Side-chain changes in a minibinder directed at Endopeptidase La

The target was Endopeptidase La from a Gammaproteobacteria bacterium, possibly a single domain of it, with the sequence: MKAIQKELGEMEDGSNELDELQQKIEEVGMSKEAREKADAELKKLRMMSPMSAEATVVRNYIDWLVQVPWKKRSVYRKTYVKQKKYWKQITMAL

The starting minibinder had the sequence: MSEEEKKEKEIKKQIAKLLKISAKNFAKLKKIVKKDGISSDTMKYLGKLYEASAIEIVKKVLKENQ

Here is the predicted structure of the unmutated complex.
Amino acid sequence: MKAIQKELGEMEDGSNELDELQQKIEEVGMSKEAREKADAELKKLRMMSPMSAEATVVRNYIDWLVQVPWKKRSVYRKTYVKQKKYWKQITMAL
Amino acid sequence: MSEEEKKEKEIKKQIAKLLKISAKNFAKLKKIVKKDGISSDTMKYLGKLYEASAIEIVKKVLKENQ
Repeated sequence: MKAIQKELGEMEDGSNELDELQQKIEEVGMSKEAREKADAELKKLRMMSPMSAEATVVRNYIDWLVQVPWKKRSVYRKTYVKQKKYWKQITMAL
Repeated sequence: MSEEEKKEKEIKKQIAKLLKISAKNFAKLKKIVKKDGISSDTMKYLGKLYEASAIEIVKKVLKENQ
């Protein structure tokens, strides 16, 4: 009985979730620009009702930021320079 | 306008507002990750997360107004 009530309380209590999200933001090595956006959104999220649709929008944005593979970006950065040139050419042809 | 029509109109406004914010957020994400050379496979995955988020937002707004 207490284990069931604890699980329901954990689902309703978002403070541990937000602390874990903050730690994830710190660990994934995101760029300065991305880090500033994630921090600002987390501050908003801490002030929202955790069950609201508005909080869902904010939480999902932070989740997207942390799921980018930031630590592999140095390998992909050389590829990005070539792809950026191609994207500019395609956009201008339109 | 009836009270039911007013409520439906407000629900539609709330959904549109939140979906617009979500779309702006995804556009910001795309700009950030293009600077860092993110692969097309990663962009496909993030796109699926965005689509799932849009569905979740609609469901949450509708549930809030039951």

All structures and effects described here were predicted by a structural model and, though plausible, have not been verified by experiment.

The first mutant, carrying the binder changes I32->N, G37->L and L49->Y, was predicted to be a much weaker binder than the start. I32 in the first helix had rested against target E33, A34 and W70, whereas the polar asparagine found no lasting partner. The loop leucine reached target Y76, and the tyrosine added target D63 and Q67 to an existing contact with W64. These gains may have been outweighed by the loss of nonpolar packing or of the flexible glycine. The start remained the working design.

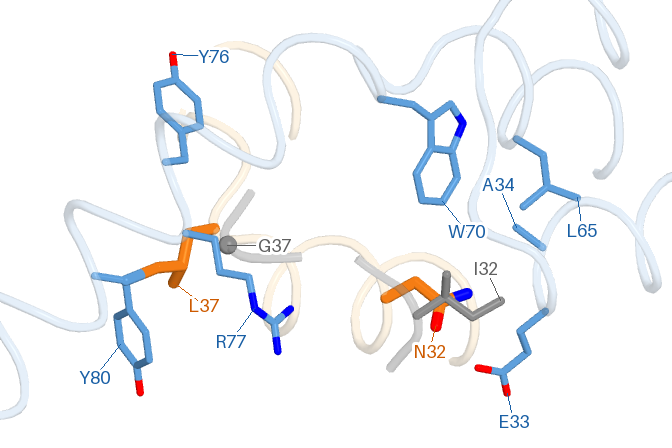
Binder changes I32->N and G37->L are shown near target E33, A34, W70 and Y76, with old side chains gray, new ones orange and target residues blue. Here and below, any dashes link polar atoms that lie close in one sampled model; the description keeps to bonds found in a majority of the models.

The combination of G37->P, L46->I and K60->M was predicted to be severely damaging. The binder shifted, and its residue 60 moved from target A53 to E33 and A34. Neither the proline nor the new isoleucine held a contact, while binder L29, I32 and I38 lost their packing against target W64, W70 and V68, respectively. A rigid proline in the loop could have altered how the helices lay, although its effect was not isolated.

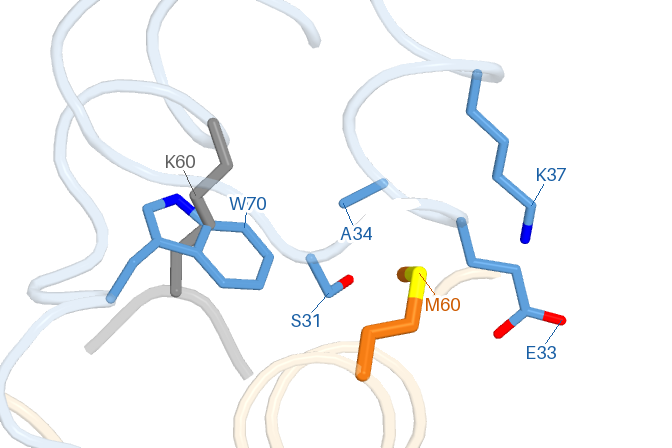
Binder K60->M is shown near target E33, A34 and K37, with the old binder laid onto the new pose.

A mutant with I32->W, L49->M and I57->S was expected to bind far more weakly. It could not be placed reliably on the target, so its contacts were unknown. The original residues had all provided nonpolar packing: I32 around target W70, L49 on target W64 and I57 on target V57. Tryptophan may have been too bulky, or serine too small and polar, to do the same.

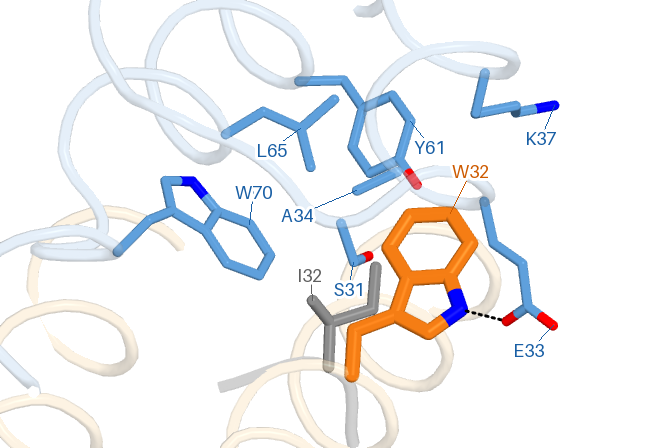
Binder I32->W is shown among target E33, A34, Y61, L65 and W70.

Together, Y50->S and E64->M in the second helix were predicted to be highly damaging. Binder Y50 had lain against target W64, and binder E64 had formed a hydrogen bond to the backbone of target A53. No trustworthy arrangement emerged for the mutant. Serine lacks the broad face of a ring and methionine is a poor hydrogen-bond partner, so either could have contributed.

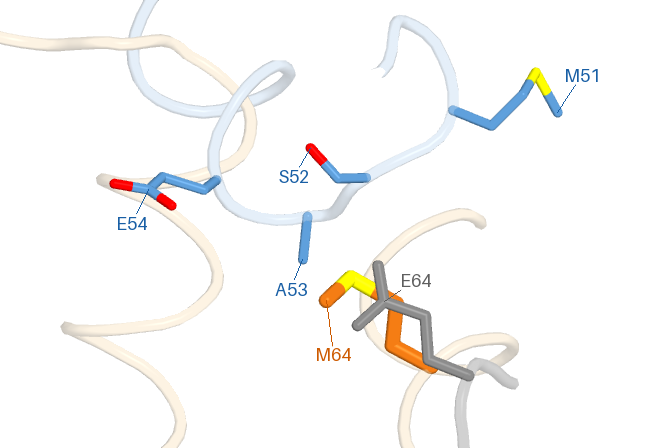
Binder E64->M is shown beside target M51, S52, A53 and E54, with the mutant laid onto the earlier design's pose.

With Y50->E and E56->L, the design was expected to be a weaker binder. The new glutamate still touched target W64, though without an aromatic surface. The leucine preserved packing against target T56 but could not keep the hydrogen bond to target N60. An added contact between binder I38 and target W70 apparently did not compensate.

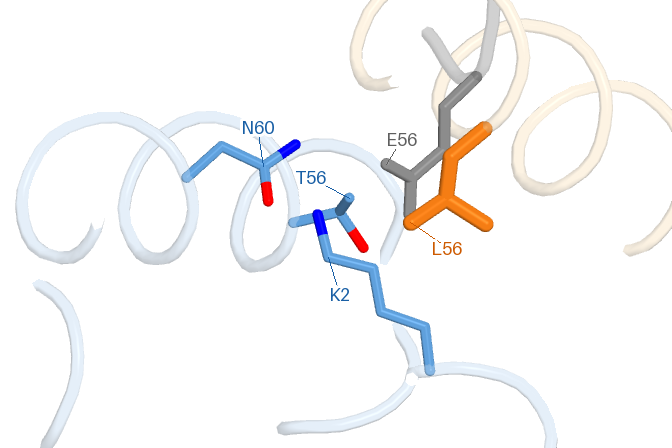
Binder E56->L is shown with target T56 and N60.

The pair D36->N and E64->N was predicted to be advantageous. Binder residue 36 gave up a salt bridge with target R77 and packing on R73, settling against target W70 instead. Binder residue 64 moved its hydrogen bond from the backbone of target A53 to that of M51. Binder I38 also gained target W70, and binder K60 gained target M51. Neutral amides may have suited these partly nonpolar edges better than acids, but neither change could be credited alone. This mutant became the working design.

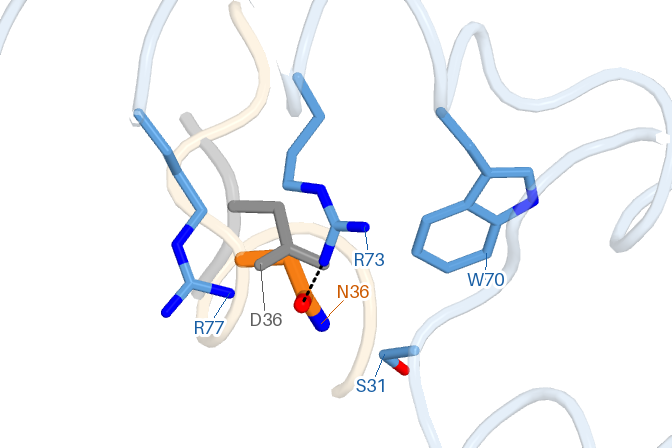
Binder D36->N is shown with target S31, W70, R73 and R77.

On that background, S22->T, V33->L and K35->R were predicted to be damaging. The threonine pressed on target W64, which serine had only grazed, while the leucine kept target V68 and the arginine kept the salt bridge to target E33. Although binder S53 gained a hydrogen bond to target W64, binder I32 lost target A34 and K37, and binder I38 lost target P69. Binder K28 also approached the like charge of target K37. The larger side chains may have nudged the first helix out of its seat.

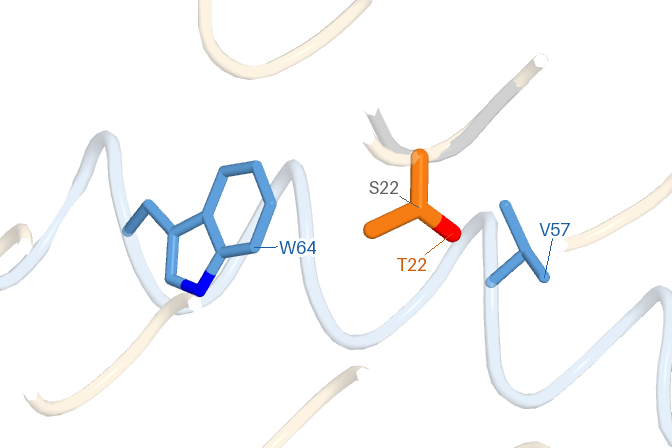
Binder S22->T is shown near target V57 and W64, with the old binder laid onto the new pose.

The changes K17->R and L49->K were predicted to be tolerated, with no clear gain, and were not kept. The arginine formed a salt bridge with target E54 where lysine had had no stable partner. Binder residue 49 moved from target W64 to Q67, and binder Y45 lost its hydrogen bond to that glutamine. Gains and losses may have cancelled.

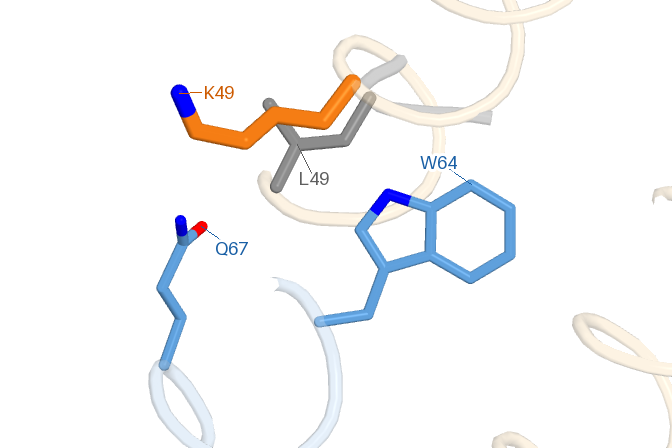
Binder L49->K is shown beside target W64 and Q67.

A mutant bearing K28->E and K35->R was expected to bind about as well as the working design, which stayed in place. Reversing the charge at binder position 28 turned a glancing contact with target Y61 into a salt bridge with target K37. The arginine maintained the pairing with target E33, but binder I32 lost target A34. The added charge pair thus brought no evident net benefit.

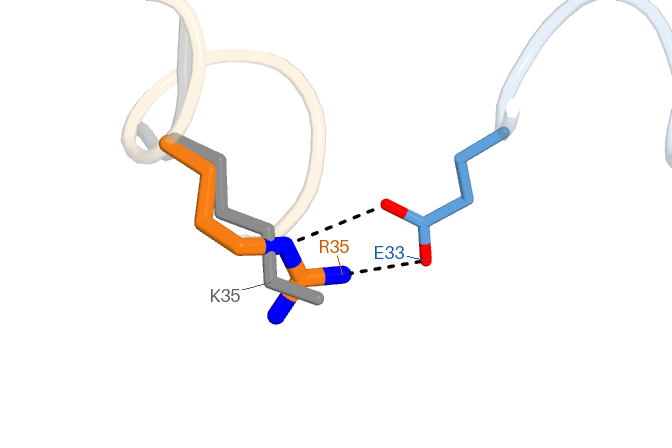
Binder K35->R is shown with target E33.

The aromatic exchanges F26->Y and Y45->F were predicted to be tolerated but neutral, and were not carried forward. Binder residue 26 lay against target W64 with or without a hydroxyl. Removing the hydroxyl from binder residue 45 abolished its hydrogen bond to target Q67 and left only a faint contact, suggesting that this bond was dispensable.

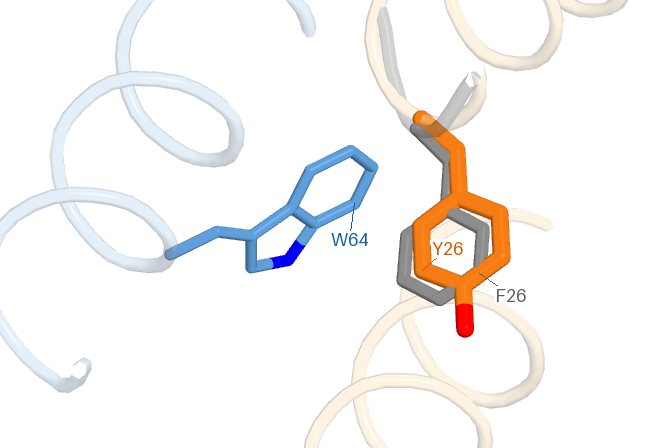
Binder F26->Y is shown with target W64.

Introducing L18->Y, F26->M and N36->Y was expected to give a weaker binder. Binder Y18 retained target A53, E54 and V57, and the methionine retained target W64. Binder Y36 extended beyond target W70 to S31 and made a backbone hydrogen bond with target R73. Despite further packing by binder L29 and L49, binder I32 lost target A34 and K37, and binder K28 drew near that same lysine. Poorer seating and charge repulsion offered a possible explanation, as did the loss of the ring at position 26.

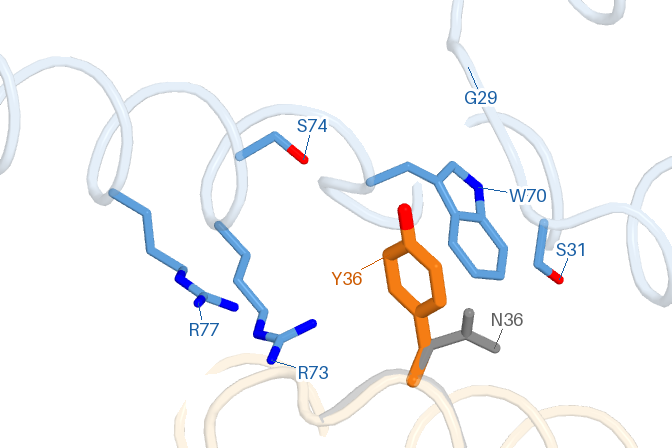
Binder N36->Y is shown among target S31, W70, R73 and R77.

The mutant with K28->E and N64->L was expected to be neither stronger nor weaker, and did not replace the working design. The glutamate paired with target K37 and hydrogen-bonded to target Y61, while binder I32 lost its contact with that lysine. The leucine traded a hydrogen bond to the target M51 backbone for packing on target S52 and A53, so this edge seemed to accept either kind of interaction.

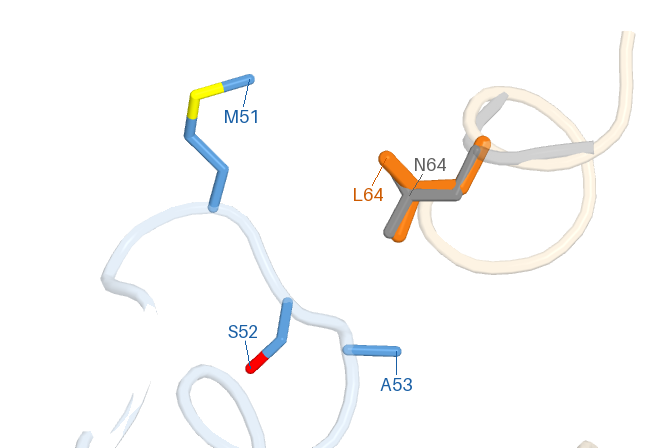
Binder N64->L is shown near target M51, S52 and A53, with the old binder laid onto the new pose.

Combining S22->F with G37->I was predicted to be strongly damaging. Both new side chains found partners, phenylalanine at target W64 and isoleucine at target R77, where their small predecessors had made little or no contact. However, binder I21 parted from target V57, and binder I32 from target A34 and K37. The added bulk may have propped the first helix away from its original packing.

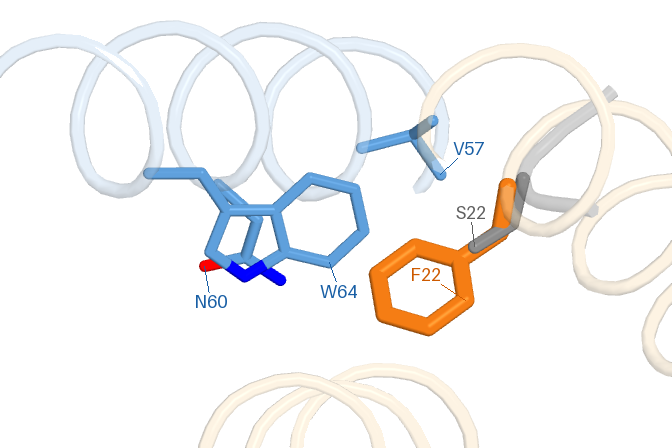
Binder S22->F is shown with target V57, N60 and W64.

The set L18->F, E56->D and K60->R was predicted to be tolerated without improvement, and was not retained. Phenylalanine covered the same target A53, E54 and V57 as leucine, and arginine followed lysine along target M51 to A53. The shorter aspartate scarcely reached target T56 and N60, losing the hydrogen bond to the latter. New contacts from binder S53 to target W64 and binder L49 to target Q67 may have offset this.

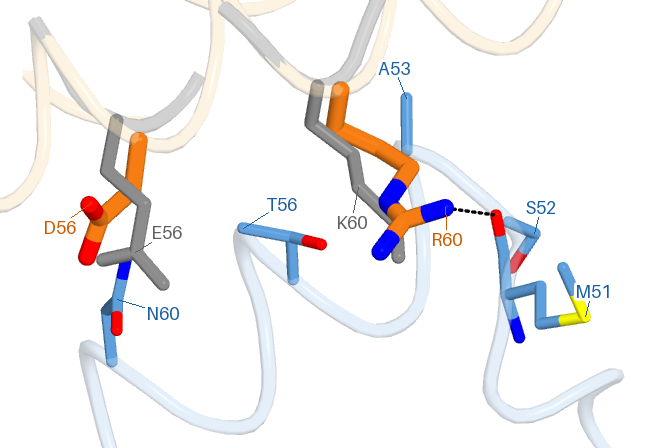
Binder K60->R and E56->D are shown with target M51, S52, A53, T56 and N60.

With L46->Q and N64->F, the design was expected to be a far weaker binder. L46 had only brushed target W64 and V68, and its replacement hydrogen-bonded to the backbone of target W64. The phenylalanine lost the bond to target M51 without finding another partner, and binder K60 also let go of that methionine. Loosening this end, or placing an amide in nonpolar surroundings, could have been responsible.

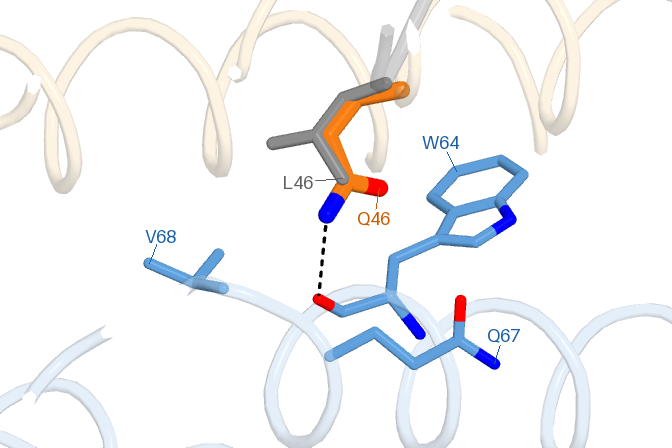
Binder L46->Q is shown beside target W64, Q67 and V68.

The changes K28->E, V33->L and I38->A were predicted to be advantageous, and all were adopted. The glutamate again engaged target K37 and Y61, and the leucine reached target W70 as well as V68. The alanine gave up the loop's packing on target P69 and W70; binder N36 also left target W70, and binder I32 left target K37. In return, binder L29 gained target Y61 and W70, and binder Y45 packed against target Q67. Since K28->E had appeared in neutral mutants and V33->L in a damaging one, the smaller loop residue may have made room for the leucine, although no mutant tested this separately.

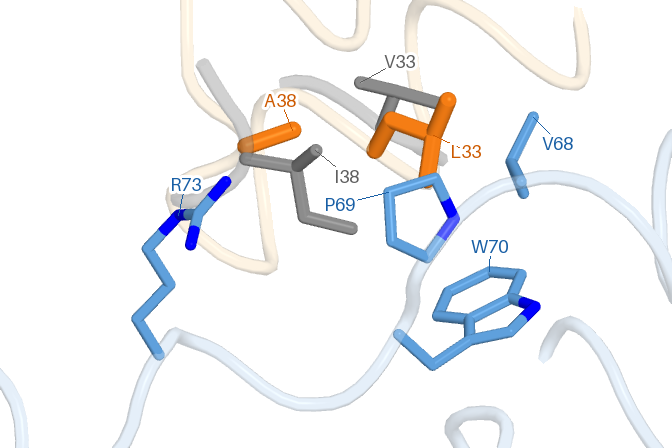
Binder I38->A and V33->L are shown with target V68, P69, W70 and R73.

This mutant was the best design overall and was expected to be a much stronger binder than the start, with a confidently modelled interface. It carried K28->E, V33->L, D36->N, I38->A and E64->N, giving the sequence: MSEEEKKEKEIKKQIAKLLKISAKNFAELKKILKKNGASSDTMKYLGKLYEASAIEIVKKVLKNNQ

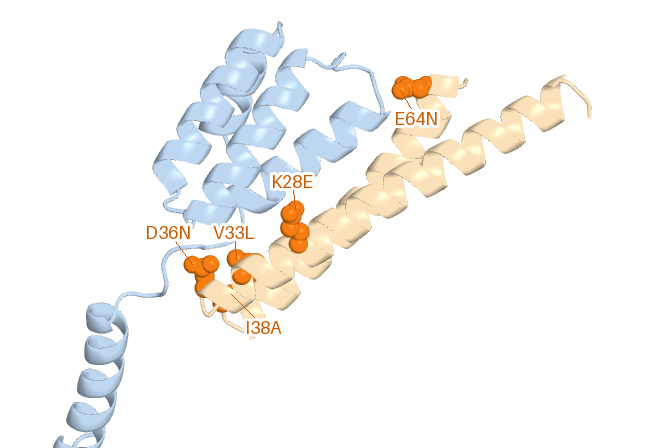
The whole final complex is shown with the target pale blue, the binder pale orange and side chains that differ from the start as orange spheres.

Overall, the predictions favored nonpolar cover for the target surface running from V57 through W64 to W70. Binder L18, I21 and I57 covered target V57; binder F26, L29, L46, L49 and Y50 surrounded target W64; and binder L29, I32 and L33 met target W70. Around this core, the favored design placed an acid at position 28 opposite target K37, a base at 35 opposite target E33, hydrogen-bonding side chains at 53 and 56 beside target N60, neutral amides at 36 and 64, and a small residue at 38. The predictions argued against replacing binder G37, enlarging S22, or exchanging I32, L46 or Y50, although each was tested only alongside other changes. New contacts at the edges were generally not favored when they came at the expense of the existing nonpolar packing.